A nanobody against the toxin RelE

The starting design is a nanobody of 126 residues that lays all three CDR loops, and a little of its framework, across the strands and neighboring loops of the bacterial addiction module toxin RelE. Every structure and every change in binding we discuss comes from computation, not from measurement.

The target sequence: MFTVEYSKPARKALKAMPRNSAKLIFEKIEALAVDPFAANNNVRKLTQHPGYRLRVGDWRVVYLVQEEALLIAVVRIASRGDVYQ

The starting design: EVQLVESGGGLVQPGGSLRLSCAASGFTFSEYWMYWVRQAPGKGLEWVATILPKPSNKYYVDSVKGRFTISRDNAKKSLYLQMNSLRAEDTAVYYCARLYDDGRDFDVEILGGLYRGQGTLVTVSS

Co-folded model of the target and the binder:
């Protein structure tokens, strides 16, 4: 079972989003931590970055996996509509 | 004010090595995840490596694994990238970077909302 660590931006996003969204994201990340490499239609390996993207409703979670440390490092969390301008 | 100043770039032959440095100021360096990103001519930003506050926690894009090593010295507020076995495709401007605290301008598919310096050019050519 993997340990999950959150970056400062990820923690701020979780605190700022609706409570029900944060709860669902925590639940999905905990499920991911059991086996981050299990087949999951909501997970994609990133092509231009190390790591993966998990889809939770309208939210996207970008994370890294360090297998040796059994660590999932959550980089950022953003909604689909939060486009960089 | 967050400031990041990269150095150590230059011209090197394929197979050669370079060590990049980054001096950080204006924030509590030891608390932040730090990144190296690069931009090849005419291309977008590519995420190269990340190091967490605990320096043993490091991540790399697949194309540089085994060749590049990210490191940090929290006492000196410095970030480093040791680049070995350099290839022509490693030619780029390299940036030391830190994510914004606020994720409002973040694009999940593309890294946005970064503090970064002016960069240091690495050219790998015969």
């Amino acid at each position: 079972m993997f340990t999950v660590e959150y970056s400062k931006p990820a923690r701020k996003a979780l605190k700022a989003m609706p409570r029900n969204s944060a709860k669902l994201i925590f639940e999905k990340i905990e499920a991911l931590a059991v086996d981050p490499f299990a087949a999951n239609n909501n997970v994609r390996k990133l092509t231009q970055h190390p790591g993966y993207r998990l889809r939770v409703g309208d939210w996207r979670v970008v994370y890294l996996v360090q297998e040796e440390a059994l660590l999932i490092a959550v980089v950022r969390i953003a909604s689909r509509g939060d486009v960089y301008q | 004010e967050v400031q990041l100043v990269e150095s150590g770039g230059g011209l090197v032959q394929p197979g050669g090595s370079l060590r990049l440095s980054c001096a950080a100021s204006g924030f509590t360096f030891s608390e932040y995840w730090m990144y190296w990103v690069r931009q090849a001519p005419g291309k977008g930003l590519e995420w190269v490596a990340t190091i967490l506050p605990k320096p043993s926690n490091k991540y790399y894009v697949d194309s540089v694994k085994g060749r590049f090593t990210i490191s940090r010295d929290n006492a000196k507020k410095s970030l480093y990238l040791q680049m070995n076995s350099l290839r022509a495709e490693d030619t780029a401007v390299y940036y030391c970077a830190r994510l914004y605290d606020d994720g409002r301008d973040f694009d999940v598919e593309i890294l946005g909302g970064l503090y970064r310096g002016q960069g240091t050019l690495v050219t790998v050519s015969s």

Residues are numbered sequentially along each chain, not by an antibody scheme. In CDR1, W33 lies against the target's S7, A73, V74 and V75, while E31 forms a salt bridge with the target's K8. In CDR2, Y59 covers the target's L64, Q66 and A73. CDR3 gathers around the target's R76, and the framework's W47 rests on the target's H49 and P50. This is our working design until a variant improves on it.

We begin with Y35->T in CDR1, where the tyrosine only grazes the target's V75. The complex with this variant is predicted to be less tight than with the working design. No reliable pose emerges, so we have no new contacts to inspect. Perhaps the ring supports the binder's own loops.

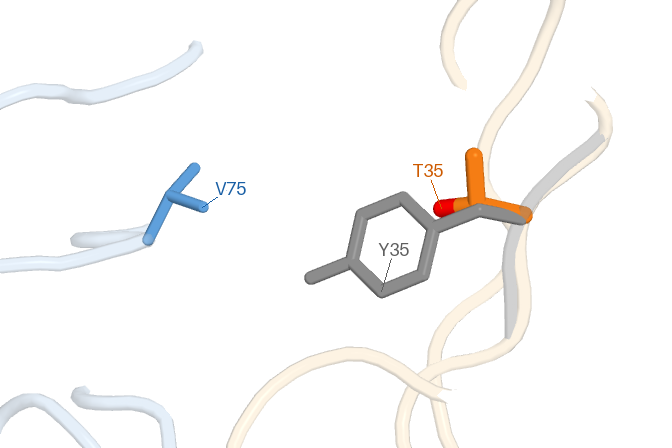
Y35->T is overlaid on the earlier pose near target V75, with the old side chain in gray, the new one in orange and the target in blue. The close-ups each come from a single predicted structure, whose polar contacts are dashed; the discussion ignores those that don't recur across predictions.

Y59->M replaces the CDR2 ring that lies on the target's L64, Q66 and A73. Modeling suggests that the binder retains its affinity. Methionine covers the same residues, so a flexible, nonpolar chain can apparently stand in for the ring. Contacts appear elsewhere, including a backbone hydrogen bond from binder K58 to target Q66, but without a net gain we keep tyrosine.

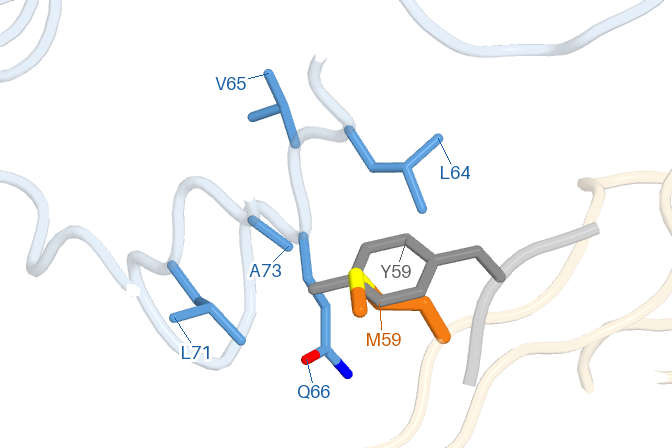
Y59->M is shown with target L64, Q66 and A73.

W33->R + F106->N changes two aromatics: the tryptophan on target S7 and A73 through V75, and the CDR3 phenylalanine on target V62, R76 and A78. This variant is expected to bind far less avidly than the working design. It cannot be placed on the target with confidence. Polar side chains are plausibly poor covers for these largely nonpolar patches, though we cannot divide the blame between them.

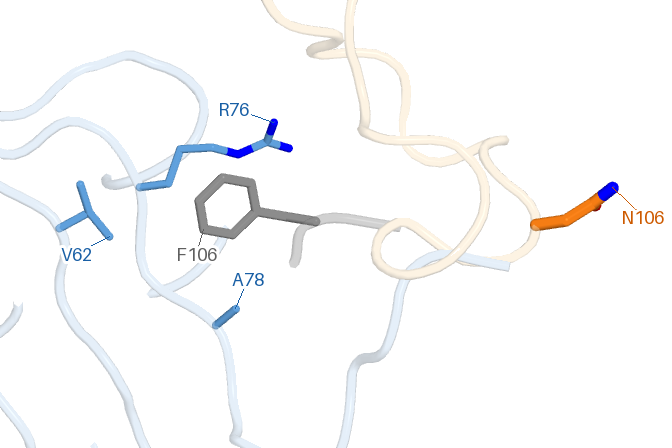
F106->N is overlaid on the earlier pose beside target V62, R76 and A78.

Now take D105->Y, at a CDR3 position with no lasting contact with the target. Here predicted binding holds. The tyrosine just brushes target A78, and binder N57 meets target L71. The ring probably buries too little surface to matter, and it is not carried forward.

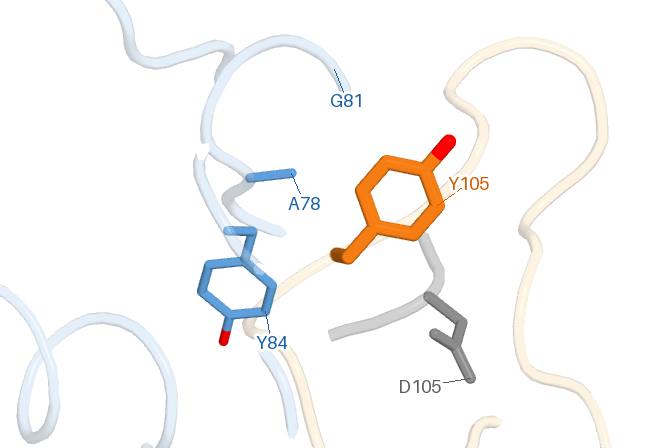
D105->Y is shown near target A78, G81 and Y84.

Y59->E puts a charge where the tyrosine covers target L64, Q66 and A73. As modeled, the variant probably binds about as well as the working design. Glutamate keeps only the contact with L64, while binder K58 gains a backbone hydrogen bond to target Q66. That bond may offset the lost packing, and the working design stands.

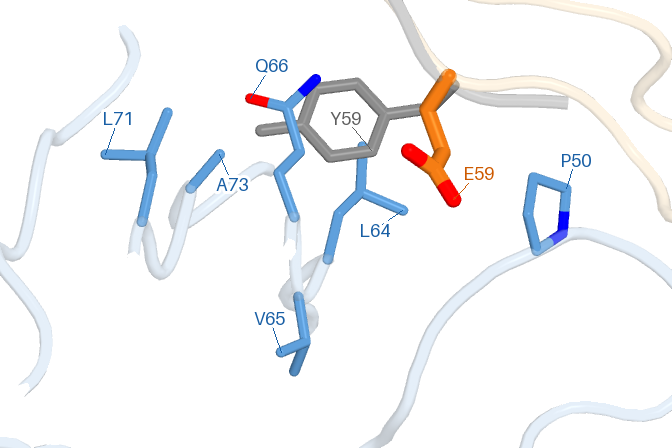
Y59->E is shown among target P50, L64, Q66 and A73.

D101->Y removes the CDR3 aspartate that pairs with the target's K12. This binder is expected to bind less avidly than the working design. Its position on the target is uncertain, but tyrosine cannot make a salt bridge, so the lost charge pair is a reasonable suspect.

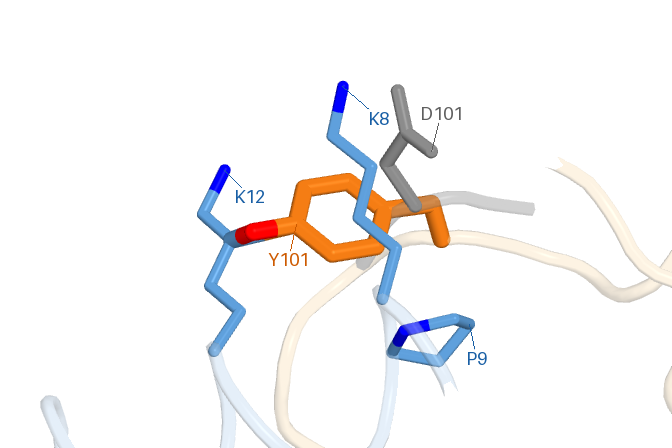
D101->Y is shown with target K8, P9 and K12.

L52->N alters a CDR2 leucine in slight contact with target E5 and A73. The modeled complex is less tight than that of the working design, and it has no trustworthy geometry. Asparagine is similar in size but polar, which suggests that nonpolar character is useful here even with little direct contact.

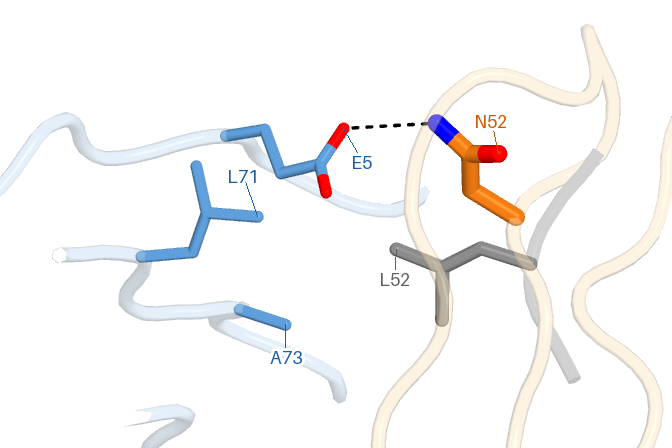
L52->N is shown beside target E5, L71 and A73.

In Y32->S + V108->T, the CDR1 tyrosine starts out against target K8 and the CDR3 valine against target R53. Modeling suggests that affinity is retained. Serine makes no consistent contact, and threonine skims target R60. Binder E31 loses its salt bridge and binder F106 loses some packing, while binder D101 settles against target K8. The contacts do not explain why these losses cost so little. Neither mutation is kept.

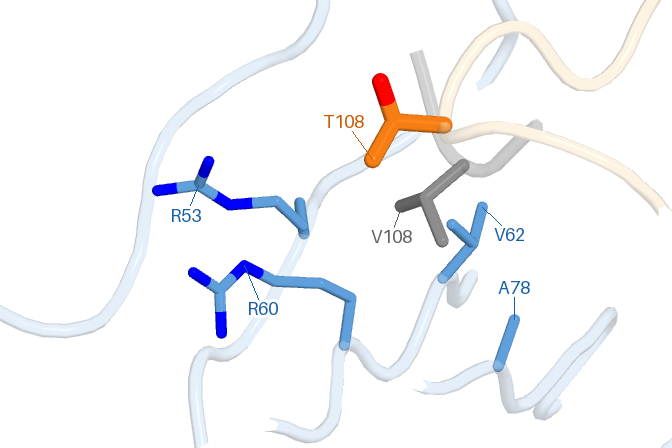
V108->T is shown with target R53, R60 and V62.

T50->S trims a methyl group from a CDR2 residue that only just reaches target L64. The variant is predicted to bind about as well as the working design. Serine makes the same glancing contact, so the methyl seems to contribute little, and threonine stays.

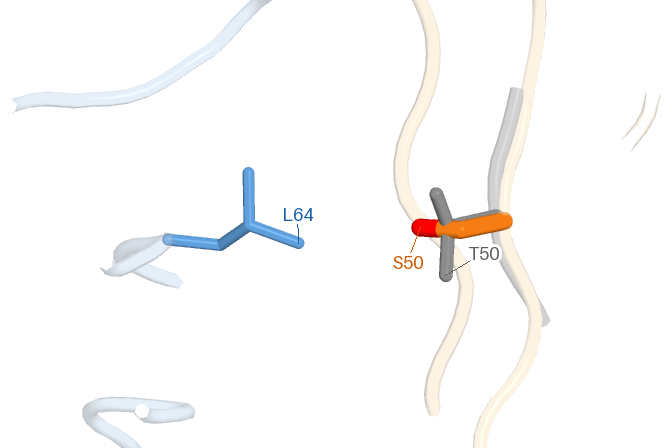
T50->S is shown next to target L64.

V108->I enlarges the valine that leans on target R53. In the calculation, binding holds. Isoleucine reaches target R60 and V62 as well as R53, but binder F106 lets go of V62. One contact may simply be traded for another, and the working design is unchanged.

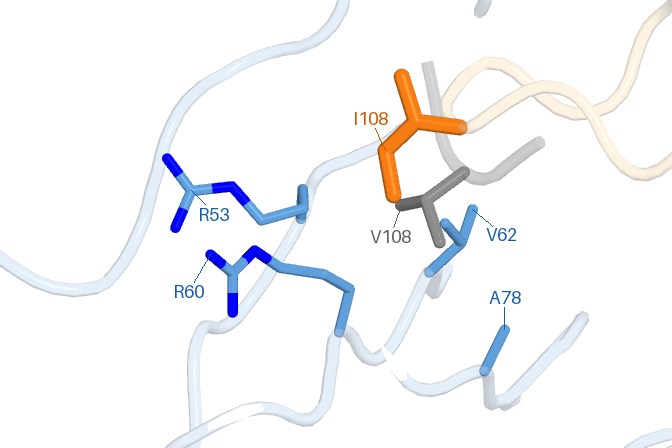
V108->I is shown with target R53, R60, V62 and A78.

Y32->D + D105->G changes the tyrosine on target K8 and an aspartate with no stable partner. Going by the prediction, this variant binds about equally well. Salt bridges form from binder D32 to target K8 and from binder E109 to target R44, and the glycine grazes target Y84. However, the backbone hydrogen bond from binder G112 to target R76 disappears. Gains and losses may cancel, and we leave the pair behind.

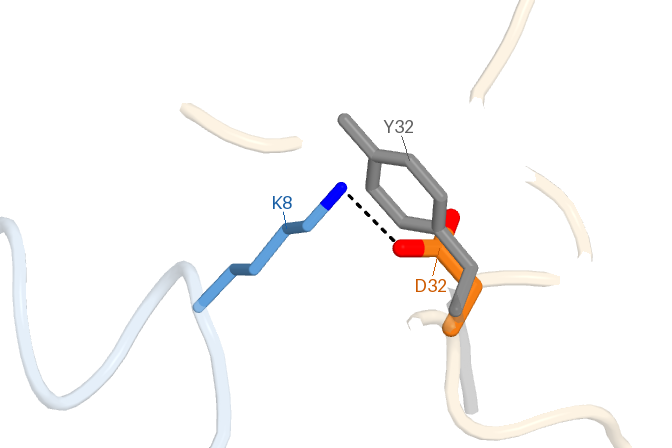
Y32->D is shown beside target K8.

Y32->L + R104->D replaces that same tyrosine on target K8 and reverses the charge of a CDR3 arginine with no regular target contact. The binder is expected to bind less avidly than the working design. There is no dependable pose to read. Position 32 accepts serine and aspartate in other pairs, which casts some suspicion on the charge reversal, but neither mutation is tested alone.

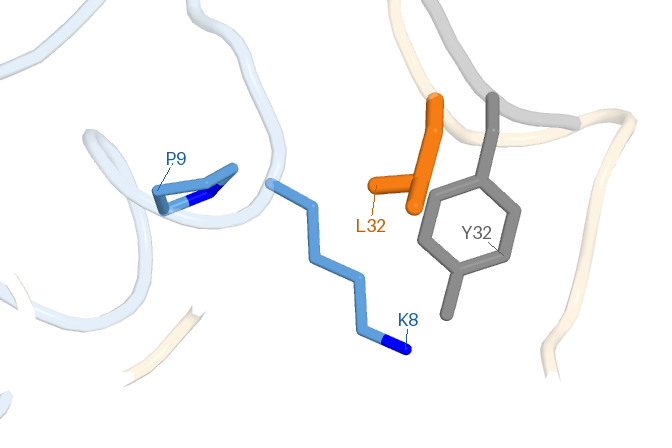
Y32->L is shown with target K8 and P9.

L52->F + G113->V adds bulk at two light contacts, the leucine near target E5 and A73 and the CDR3 glycine near target R76. The complex is predicted to be about as tight as with the working design. Phenylalanine now rests on target L71 and A73, and valine on R76, but binder G112 loses its backbone hydrogen bond to that arginine. The extra packing may only repay that loss, and the pair is not adopted.

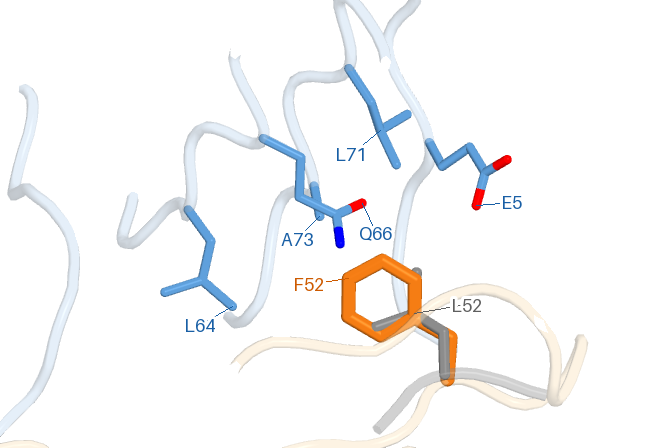
L52->F is shown near target E5, L71 and A73.

R104->F puts a ring in place of the CDR3 arginine that has no steady hold on the target. Modeling suggests that the binder keeps its affinity. The ring lightly touches target R76 and A78, and the hydrogen bond from binder G112 is again lost. A positive charge does not seem essential here, although arginine remains in the working design.

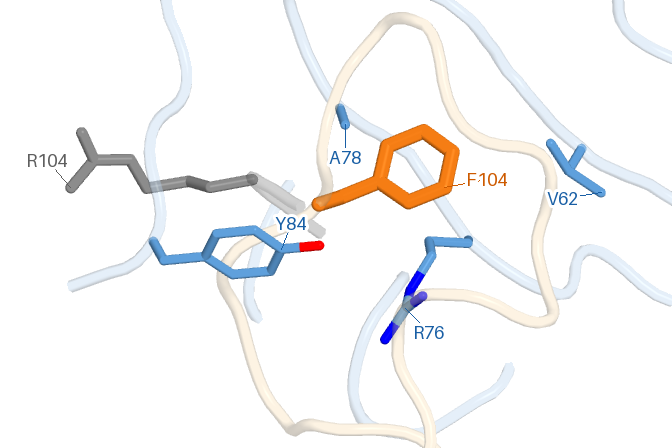
R104->F is shown near target R76 and A78, with the old binder overlaid on the new pose.

F106->Y adds a hydroxyl to the ring lying on target V62, R76 and A78. This variant is predicted to bind more avidly than the working design. Tyrosine stays on R76 but exchanges its other partners for Y84 and Q85 at the target's C terminus. Binder D101 gains packing on target P9 and a backbone hydrogen bond to target K12, and binder N57 meets target L71. A ring with a polar tip may suit these more polar neighbors while still lying along the arginine. Y106 enters the working design.

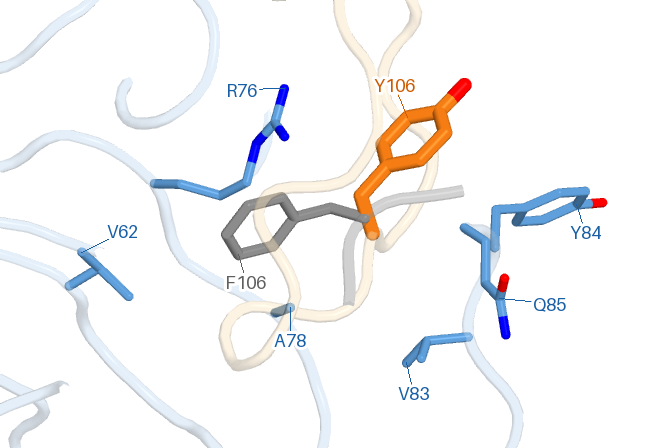
F106->Y is shown with target V62, R76, Y84 and Q85.

On that background comes Y59->L + V108->I. At this point the tyrosine covers target L64, V65, Q66 and A73, and the valine touches target R60 and V62. The computed complex is tighter than that of the working design. Leucine sits on target L64, Q66, L71 and A73, isoleucine adds target R53, and binder W47 reaches target L64. Branched aliphatic chains plausibly fit both the nonpolar strand residues and the arginine stems. V108->I alone makes no clear difference on the earlier background, so the gain could come from the leucine or from the combination. We carry both forward.

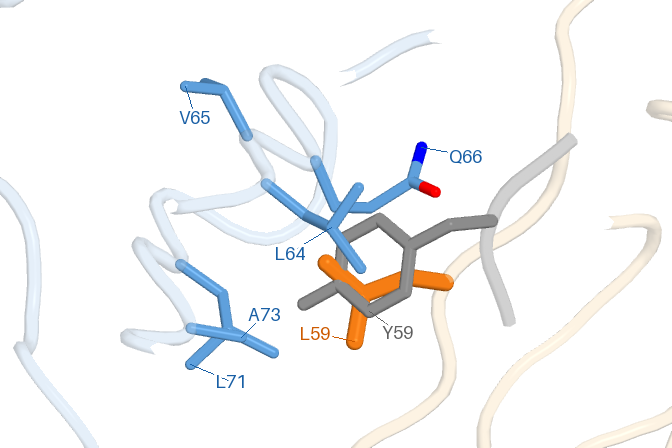
Y59->L is shown among target L64, Q66, L71 and A73.

G103->D gives a side chain to a CDR3 glycine that skims target K12. Modeling suggests that the binder gains affinity over the working design. The aspartate lies against target R76, binder I108 extends to target I77 and A78, and binder E109 meets target R53. Some contacts go, including the backbone hydrogen bond from binder D101 to target K12. An acid may suit this basic surface, though it is not seen to form a salt bridge, and replacing glycine may also reshape the loop. D103 is kept.

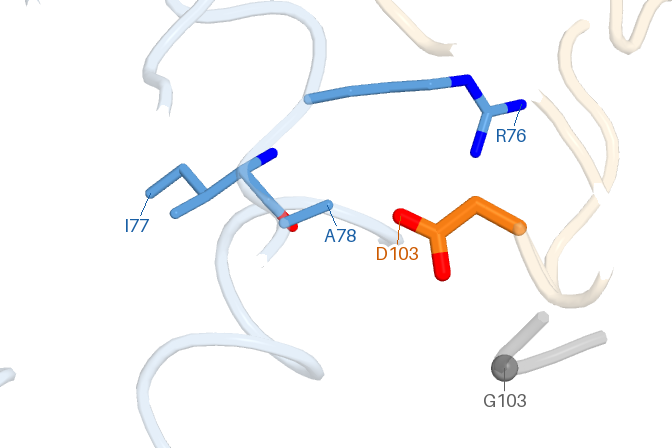
G103->D is shown with target R76, I77 and A78, with the old binder overlaid on the new pose.

W33->M replaces the CDR1 tryptophan, which now spans target E5, Y6 and S7 as well as A73, V74 and V75. Predicted binding worsens relative to the working design. Of those partners, methionine holds only S7 and A73, although binder L52 picks up target L71. A slender chain apparently cannot bridge the two strands as the broad indole does, so tryptophan stays.

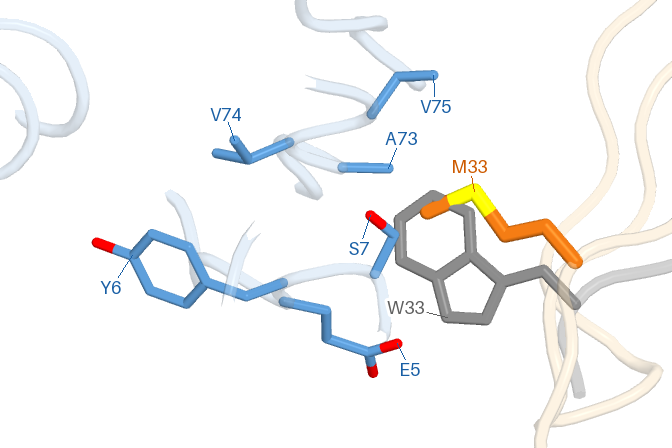
W33->M is shown against target E5 through S7 and A73 through V75.

The best design overall therefore carries Y59->L + G103->D + F106->Y + V108->I. It is predicted to bind far better than the starting design, with moderate confidence in the modeled interface.

Its sequence: EVQLVESGGGLVQPGGSLRLSCAASGFTFSEYWMYWVRQAPGKGLEWVATILPKPSNKLYVDSVKGRFTISRDNAKKSLYLQMNSLRAEDTAVYYCARLYDDDRDYDIEILGGLYRGQGTLVTVSS

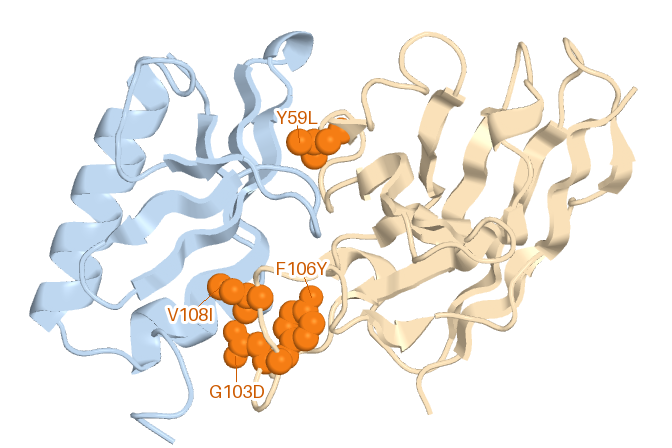
The whole final complex is shown with the target in pale blue, the binder in pale orange and the side chains that differ from the start as orange spheres.

So what does RelE want from a binder? On its strands, the predictions favor nonpolar cover: a broad tryptophan at binder position 33, spanning target E5 through S7 and A73 through V75, and a hydrophobic residue at binder position 52. Binder position 59 is tolerant, but leucine there, over target L64 and L71, is favored together with isoleucine at 108, over target R60, V62 and R76 through A78.

Around the target's R76, the predictions favor tyrosine at binder position 106 and aspartate at 103, with backbone hydrogen bonds to that arginine coming from binder Y100 and G113. Complementary charges complete the modeled interface, pairing binder E31, E109 and K65 with target K8, R44 and E68, respectively.

Extra bulk at binder position 104 or 105 brings no predicted benefit. The predictions argue against shrinking the binder's W33 or Y35, making its L52 polar, or trading its D101 for tyrosine. They also disfavor Y32->L + R104->D and, most strongly, exchanging the aromatics at 33 and 106 together for polar side chains.